# Fitting a minibinder to a helix and a loop

The surface this binder covers, on a VRR-NUC domain-containing protein from Pseudomonadota, has two main parts: an alanine-rich helix with the loop leading into it, and a later loop carrying prolines, aromatic rings and positive charges.

Target sequence: MPAPAAVPLLAGAYRAYRVYQAHEATMTAADMAQLAREIAERQGQIKQVLRETIEALTREIDIKSSTFAVVDRGGNSTVSRRGNENVTFKEYIERKVPFRPAISQVCNVALQMPIKVPRRIRKKIAGDIVETTIEIALKQTTASLLFEAVDEVLDWRSPLKAEPNYNQRSQKALLGEPATRPKRFGKVFPFWPRPRESLAPDLVVVEYRQEPFETENVFAAIEIKFPRDWVRDEQMKDYVELMKPRTGINPEKIGKEKVALLRVPEDCTGFATDDKKTPSHKGKGGRS

Starting minibinder, 63 residues: MKTKEQYYNDLMELLSLAFSPEIVEMIKERFSKEKLAKMVEKAEEDGDVFGFLFIFVSDLEKN

Structure prediction before any mutation:
């Protein structure tokens, strides 16, 4: 066990990490540029190391997109629901997370091999300014990089879209070229700026991968939570509002059907295939 | 203390990492060097450099 004096240092490091996520950090532009350079370098390195993994994921996603009615315009996403007139097929079997095996593999890689960067934190302790350095593991950035790498191999026709941006008020997607590519304003996740009043789900699954990922084409907007991440109720409500159709029957229900939570590792497959003890789902974690 | 030139150079490096070259050039055409230096200096003083970058995204969306 650590000595009693060491416990405050662990708490301080955690609090410094929370301050960074709450955007109260006092980073200069030079500090941010250095962080962005380190992230960009590591993004290049990890894509090189994971080239074969990216190729395998690409094949799996492409094959499943061709054979699953849920994500093709073949018209089967909601029509196979016999005997359940008040609930969409999406709510029943999936609500959840289509492409779960592939998404689980990406999340497992992000958990095991996250991009890590050092971060200086300046905080006031007992009247003194104390500078410390912590290491931040960028798990969501790593997952998004992998989803984007797959999407790029598929000529931006992957059904899985990494951190696409939507205007919260108009519900319009910010599109790249081609219109199926999420627009990025910079070179790095997640350090690049986003428009005010925009929302970016961690992952979006589209119904028709040949069409733009406007909210009407979204099958699922997925929030991914790694260990010690937390779920913010207001964030989830905002995603539901984003996904509500402007017209039609039961827009609130449809919006809720499109929003899913995936906890890593609890909601993943392949990770628990060794018959290990099933984790409890009672608590919520913060976001990393 | 950083000079205005140092503020500008630090900002230019950050913008080149945050935005594509085309967007960086558009920013440089719309804002003078002196204005950019003052803007980033204030953002650092306010501890809100991330929020400061939204100015450029919003301006680009208008055009």
């Amino acid at each position: 066990m650590p000595a009693p004096a060491a416990v405050p240092l662990l708490a301080g490091a955690y609090r410094a990490y929370r301050v960074y996520q709450a955007h109260e950090a006092t980073m200069t532009a030079a500090d941010m540029a250095q962080l962005a350079r380190e992230i960009a370098e590591r993004q290049g390195q990890i894509k090189q190391v994971l080239r074969e993994t990216i190729e395998a994921l690409t094949r799996e996603i492409d094959i499943k997109s061709s054979t699953f009615a849920v994500v093709d315009r073949g018209g089967n996403s909601t029509v196979s629901r016999r005997g359940n007139e008040n609930v969409t097929f999406k709510e029943y079997i999936e609500r959840k997370v289509p492409f779960r095996p592939a998404i689980s593999q990406v999340c497992n890689v992000a958990l095991q091999m996250p991009i890590k960067v050092p971060r200086r934190i300046r905080k006031k302790i007992a009247g003194d300014i104390v500078e410390t350095t912590i290491e931040i593991a960028l798990k969501q950035t790593t997952a998004s990089l992998l989803f984007e790498a797959v999407d790029e191999v598929l000529d931006w026709r992957s059904p899985l879209k990494a951190e696409p941006n939507y205007n919260q008020r108009s519900q319009k997607a910010l599109l790249g070229e081609p219109a199926t590519r999420p627009k990025r304003f910079g070179k790095v996740f997640p350090f690049w700026p986003r428009p005010r009043e925009s929302l970016a789900p961690d992952l979006v699954v589209v119904e028709y991968r040949q069409e733009p990922f406007e909210t009407e084409n979204v099958f699922a907007a997925i929030e991914i939570k790694f260990p010690r991440d937390w779920v913010r109720d207001e964030q989830m409500k905002d995603y539901v509002e984003l996904m509500k159709p402007r017209t039609g029957i039961n827009p609130e229900k449809i919006g809720k059907e499109k929003v899913a939570l995936l906890r890593v590792p609890e909601d993943c497959t392949g990770f628990a295939t060794d018959d290990k003890k099933t984790p409890s789902h009672k608590g919520k974690g913060g976001r990393s | 203390m950083k000079t205005k030139e140092q503020y500008y150079n630090d900002l230019m490096e950050l913008l080149s990492l945050a935005f594509s070259p085309e967007i960086v050039e558009m920013i440089k055409e719309r804002f003078s060097k002196e204005k950019l230096a003052k803007m980033v200096e204030k953002a650092e003083e306010d501890g809100d450099v991330f929020g400061f970058l939204f100015i450029f995204v919003s301006d680009l969306e208008k055009n």

All structures and effects on binding are computed predictions, not measurements. Each trial edits the best design so far, and its edits carry forward only if they improve on it.

## The target helix and the far end of the loop

Problem 1. Binder Leu17 lies against target Ala33, Ala36 and Arg37 and shares a backbone hydrogen bond with Lys187. Binder Glu44 rests on target Thr28 and hydrogen-bonds to the Ala29 backbone. How do Leu17 to Glu and Glu44 to Leu change predicted affinity?

Solution. They probably lower it. The variant has no reliable placement on the target. Putting charge against alanines and removing a hydrogen-bonding side chain could each be costly.

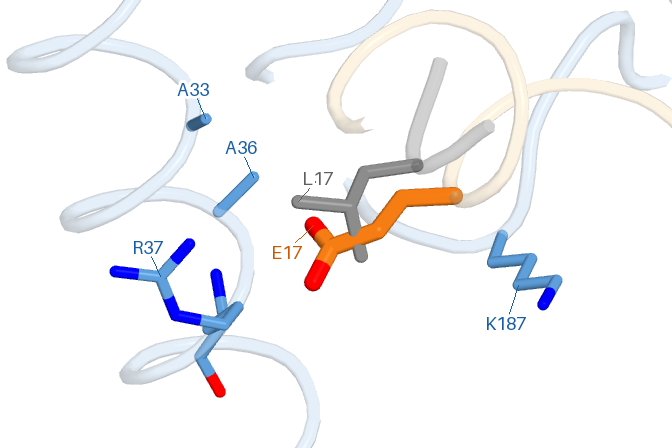
Leu17 to Glu, overlaid on the earlier pose near target Ala33, Ala36 and Arg37, with the old side chain gray, the new one orange and target residues blue. Throughout, dashed lines are the polar contacts of just the one model drawn; only those that persist from model to model count as bonds in the text.

Problem 2. Binder Phe54 sits against target Pro193 and Arg194. Should Phe54 to Met be considered a predicted downgrade?

Solution. No, it is essentially a lateral move, so Phe54 stays. The binder shifts: Met54 meets target Arg194 and Arg196, while binder Phe19 leaves target Pro193. The ring at 54 seems dispensable.

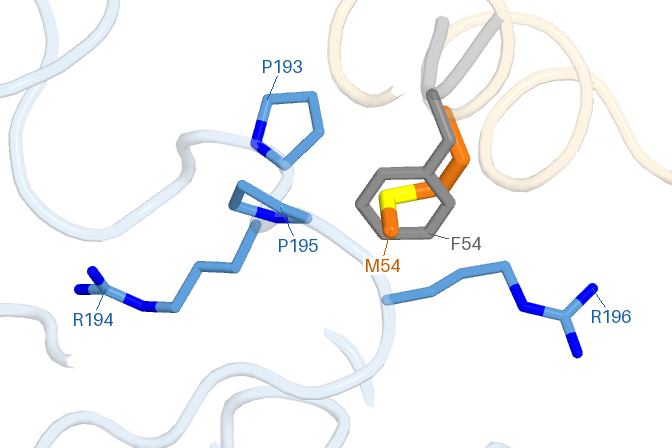
Phe54 to Met, beside target Pro193 through Arg196.

Problem 3. Binder Asp10 contacts target Ala30. Say whether Asp10 to Trp raises predicted binding.

Solution. It doesn't; it lowers it. No dependable pose emerges, perhaps because the large ring fits poorly at the start of the target helix.

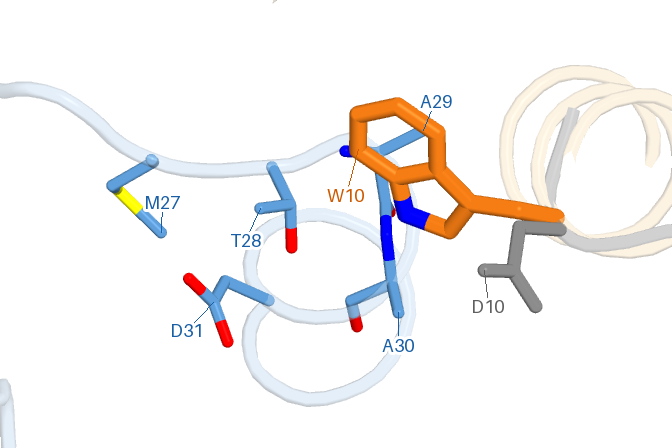
Asp10 to Trp, overlaid on the earlier pose near target Met27 through Asp31.

Problem 4. Binder Leu17 still covers target Ala33, Ala36 and Arg37, and binder Phe54 covers target Pro193 and Arg194. How do Leu17 to Val and Phe54 to Gln change modelled affinity?

Solution. They probably raise it greatly, and both are kept. Val17 holds target Ala36 and Arg37, while Gln54 only grazes the loop. Binder Ser58 gains a hydrogen bond to the target Arg196 backbone, although binder positions 17 and 18 lose their backbone bonds. Trimming bulk may let the binder settle better, but neither edit can be credited alone.

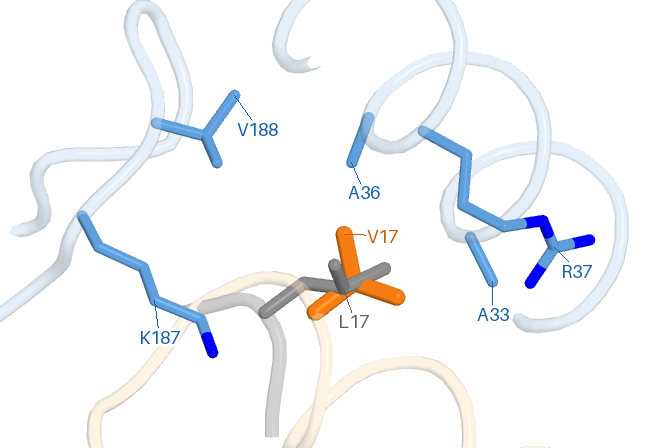
Leu17 to Val, near target Ala33, Ala36, Arg37 and Lys187.

## Around the central patch

Problem 5. Binder Ile23 skims target Phe185, and binder Leu53 rests on target Pro193. Is the variant with Ile23 to Trp and Leu53 to Val an expected downgrade?

Solution. Yes, it is. Trp23 packs against target Phe185 and Val53 still reaches Pro193, so the contacts do not explain the loss. Valine's weaker tendency to form helices might contribute.

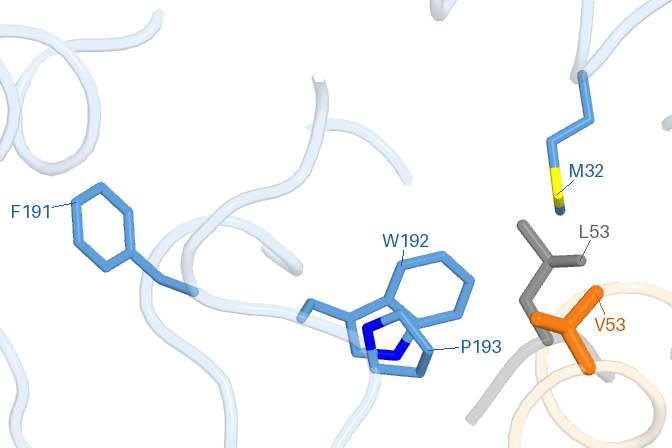
Leu53 to Val, near target Met32, Phe191, Trp192 and Pro193.

Problem 6. Binder Asp10 now just brushes target Ala29 and Ala30, and Gly47, in a binder loop, brushes target Glu24 and Ala25. Say whether Asp10 to Tyr with Gly47 to Leu raises computed binding.

Solution. It doesn't; it lowers it sharply. The binder's placement becomes uncertain, as with the earlier ring at 10. Leucine may also strain a turn that relies on glycine's flexibility.

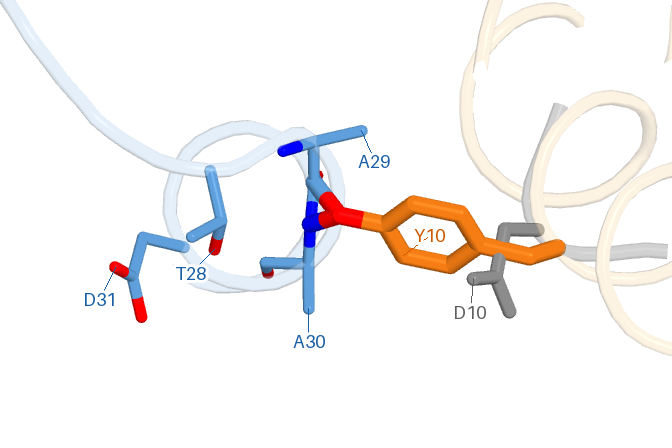
Asp10 to Tyr, near target Thr28 through Asp31.

## Along the binder's fourth helix

Problem 7. Binder Phe52 has no lasting contact with the target. How does Phe52 to Leu change predicted affinity?

Solution. It probably raises it, and the edit carries forward. Leu52 makes no consistent contact either, but binder Glu61 gains packing with target Phe185 as binder Glu13 leaves target Ala33. The benefit is presumably indirect, perhaps through how the binder's helices fit together.

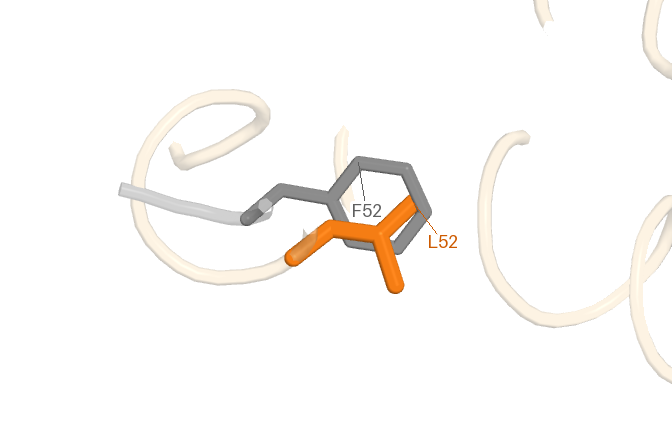
Phe52 to Leu, with no target residue close enough to draw.

Problem 8. Binder Ile55 lightly touches target Arg196. Should Ile55 to Pro count as a predicted downgrade?

Solution. Yes, a large one. Pro55 has no stable target contact, and binder Leu14 leaves target Ala29, though binder Val49 gains target Met27. Proline lacks the backbone hydrogen that a helix needs and probably distorts this one.

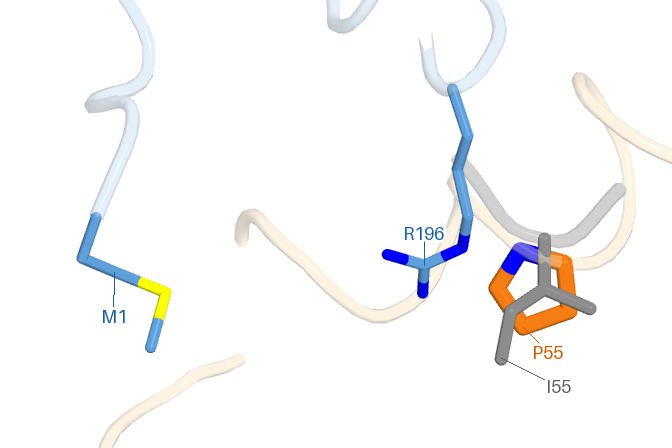
Ile55 to Pro, near target Met1 and Arg196.

Problem 9. Binder Ile55 still grazes target Arg196, while binder Asp59 has no regular target partner. Say whether Ile55 to Thr with Asp59 to Glu raises modelled binding.

Solution. It does, and both edits are kept. Thr55 hydrogen-bonds to target Arg196, Glu59 remains unengaged, and binder Glu61 gains a salt bridge with target Lys183. A hydroxyl plausibly suits arginine better than a hydrocarbon does, though Glu59 could also help by favoring the helix.

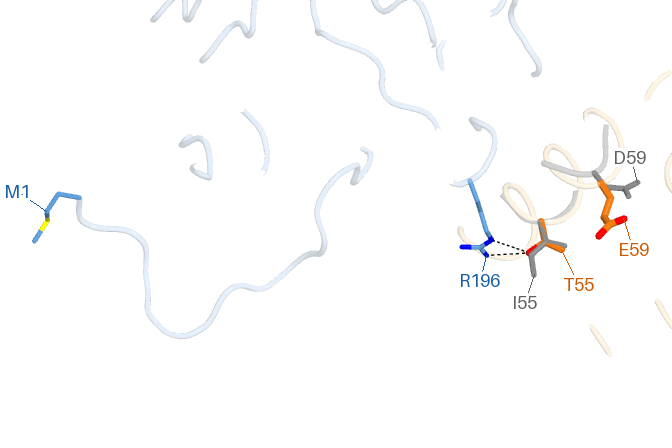
Ile55 to Thr and Asp59 to Glu, with target Met1 and Arg196.

Problem 10. Binder Leu11 skims target Ala29, and binder Val57 nestles among target Phe185, Pro193, Arg194 and Pro195. Is Leu11 to Val with Val57 to Gly a predicted downgrade?

Solution. Yes, a downgrade. Val11 keeps its faint contact, but Gly57 only brushes target Phe185 and Pro195, and the binder's Glu61 salt bridge disappears. An emptied niche and a looser helix are likely causes, although the edits are not tested separately.

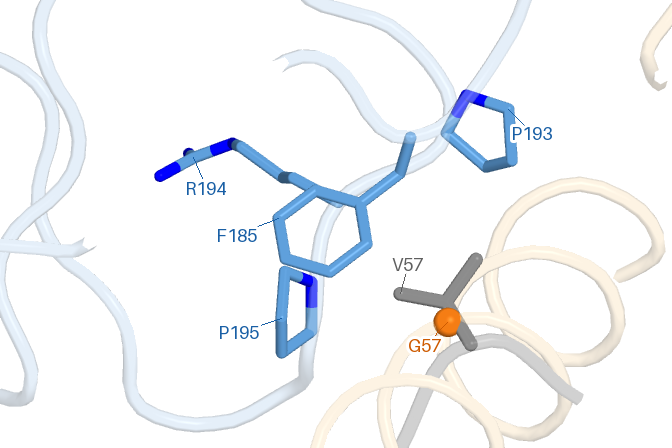
Val57 to Gly, near target Phe185 and Pro193 through Pro195.

## Across both parts of the site

Problem 11. Binder Asp10 brushes target Ala29 and Ala30. Binder Gln54 by now hydrogen-bonds to the target Arg194 backbone and lies against Arg196. How do Asp10 to Glu and Gln54 to Met change expected affinity?

Solution. They probably lower it greatly. Glu10 packs against target Ala30 and binder Glu13 gains helix contacts, but Met54 makes only glancing ones, and binder Phe19 leaves target Gly186. Methionine, like phenylalanine, cannot supply glutamine's hydrogen bond, which would fit its matching Phe54 earlier. Glu10 may share the blame.

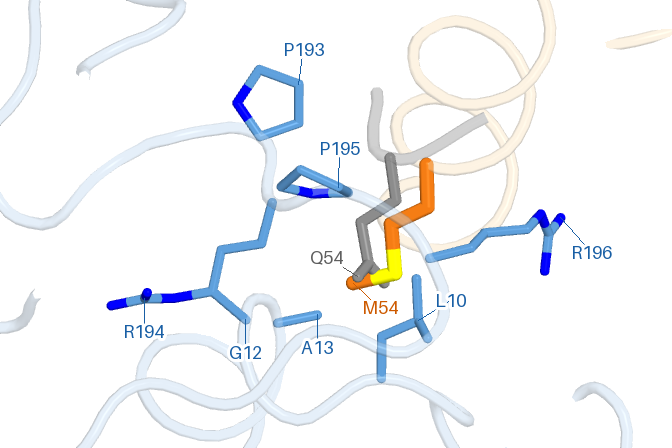
Gln54 to Met, near target Leu10, Arg194 and Arg196.

Problem 12. Binder Leu14 sits on target Ala29, Met32 and Ala33, and the backbone of binder Gly51 hydrogen-bonds to target Arg196. Should Leu14 to Phe with Gly51 to Lys be considered a predicted downgrade?

Solution. Yes, a severe one. Phe14 keeps those partners and adds target Phe191, but Lys51 loses the hydrogen bond, and the binder's Glu61 salt bridge breaks. Lysine may be repelled by target Arg196, or the larger ring may wedge the surfaces apart.

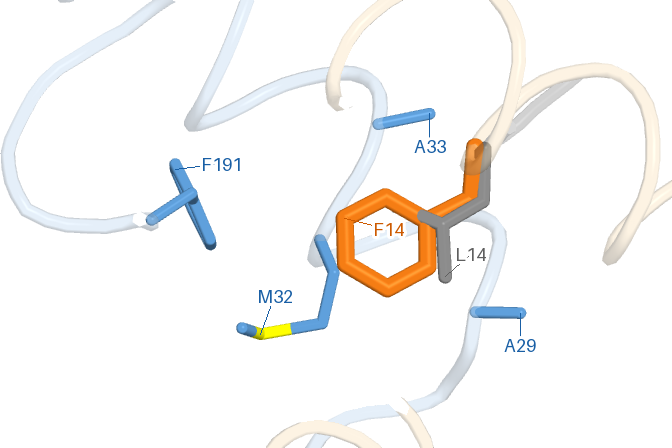
Leu14 to Phe, near target Ala29, Met32, Ala33 and Phe191.

Problem 13. Binder Glu44 contacts target Thr28 and bonds to the Ala29 backbone, while binder Gly51 bonds to target Arg196. Say whether Glu44 to Tyr with Gly51 to Arg raises predicted binding.

Solution. It doesn't; it lowers it steeply. The complex has no trustworthy pose. Glutamate probably caps exposed backbone at the start of the target helix, a job tyrosine suits poorly, and position 51 again brings positive charge near an arginine.

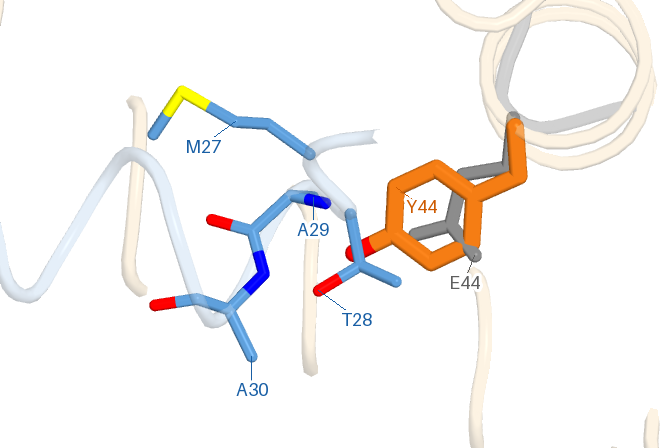
Glu44 to Tyr, overlaid on the earlier pose near target Met27 through Ala30.

## The rings of the target loop

Problem 14. Binder Phe50 leans on target Trp192 and Pro193. How does Phe50 to Leu change computed affinity?

Solution. It probably leaves it unchanged, so Phe50 stays. Leu50 merely grazes target Glu24 and Met32, suggesting that the ring's packing is not essential.

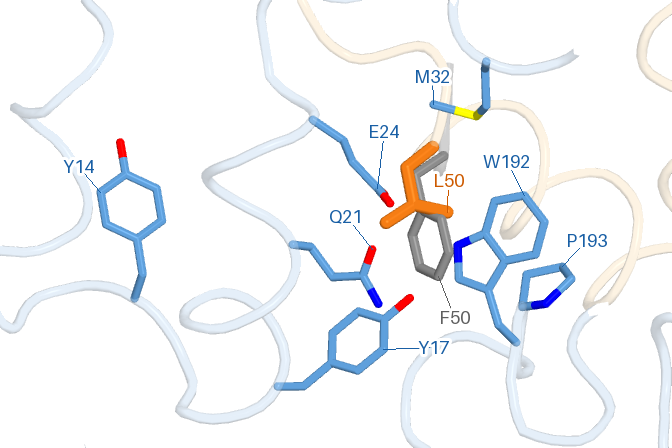
Phe50 to Leu, near target Glu24, Met32, Trp192 and Pro193.

Problem 15. Binder Phe50 retains those two loop partners, and binder Val57 fills the niche between target Phe185 and Pro193 through Pro195. Is Phe50 to Met with Val57 to Tyr an expected downgrade?

Solution. Yes, by a wide margin. Met50 meets target Tyr17, Met32 and Trp192. Tyr57 keeps valine's partners and adds a hydrogen bond to the target Pro193 backbone, yet binder Phe19 and Glu61 lose target Gly186 and Lys183, respectively. Since position 50 tolerates leucine, crowding at 57 seems the likelier cause.

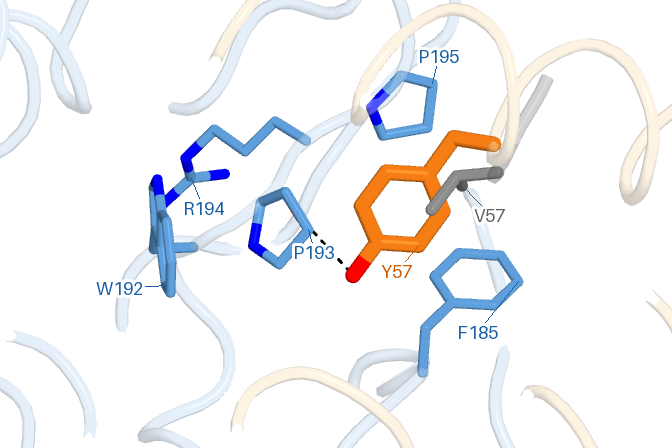
Val57 to Tyr, near target Phe185 and Trp192 through Pro195.

Problem 16. Binder Ala18 shares a backbone hydrogen bond with target Lys187, and binder Phe19 lies against target Phe185, Gly186 and Pro193. How do Ala18 to Gly and Phe19 to Asp change predicted affinity?

Solution. They probably lower it greatly. Gly18 keeps the bond and Asp19 forms a salt bridge with target Lys187, but the ring's packing is gone, as is binder Ser16's bond to that lysine. The charge pair probably cannot repay the lost nonpolar contact, and glycine may loosen the helix end.

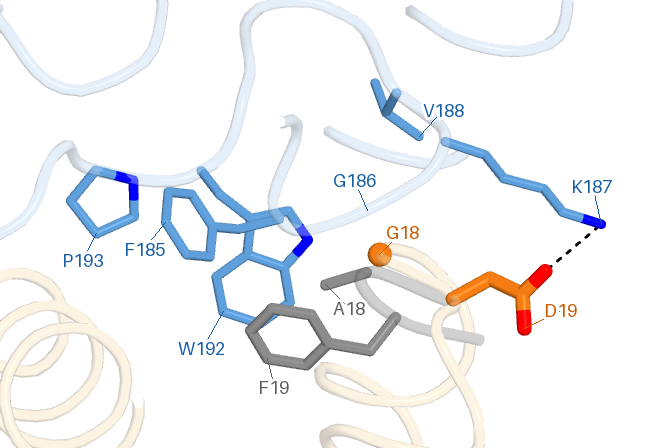
Phe19 to Asp and Ala18 to Gly, near target Phe185, Gly186, Lys187 and Pro193.

## The whole interface

The best design overall comes from trial 9 and is predicted to bind far better than the start. It carries Leu17 to Val, Phe52 to Leu, Phe54 to Gln, Ile55 to Thr and Asp59 to Glu.

Final sequence: MKTKEQYYNDLMELLSVAFSPEIVEMIKERFSKEKLAKMVEKAEEDGDVFGLLQTFVSELEKN

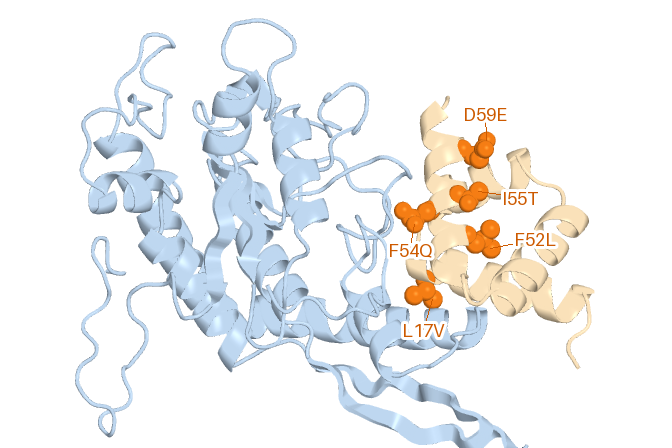
The final complex, with the target pale blue, the binder pale orange and side chains that differ from the start as orange spheres.

Against the target helix, the predictions favor modest nonpolar side chains at binder positions 14, 17 and 49, flanked by Glu44 bonding to the target Ala29 backbone and Glu13 pairing with target Arg37. Against the loop's rings, they favor binder Phe19, Leu53 and a compact Val57. Position 50 accepts phenylalanine or leucine, and leucine is preferred at 52, off the interface. Toward target Arg194, Arg196 and Lys183, they favor polar partners: binder Gln54, Thr55, Ser58 and Glu61, along with the backbone of Gly51.

The predictions disfavor a large ring at binder position 10 and proline at 55. Less certainly, because these edits come in pairs, they disfavor acids at 17 or 19, positive charge at 51, replacing Glu44, and either emptying or overfilling position 57.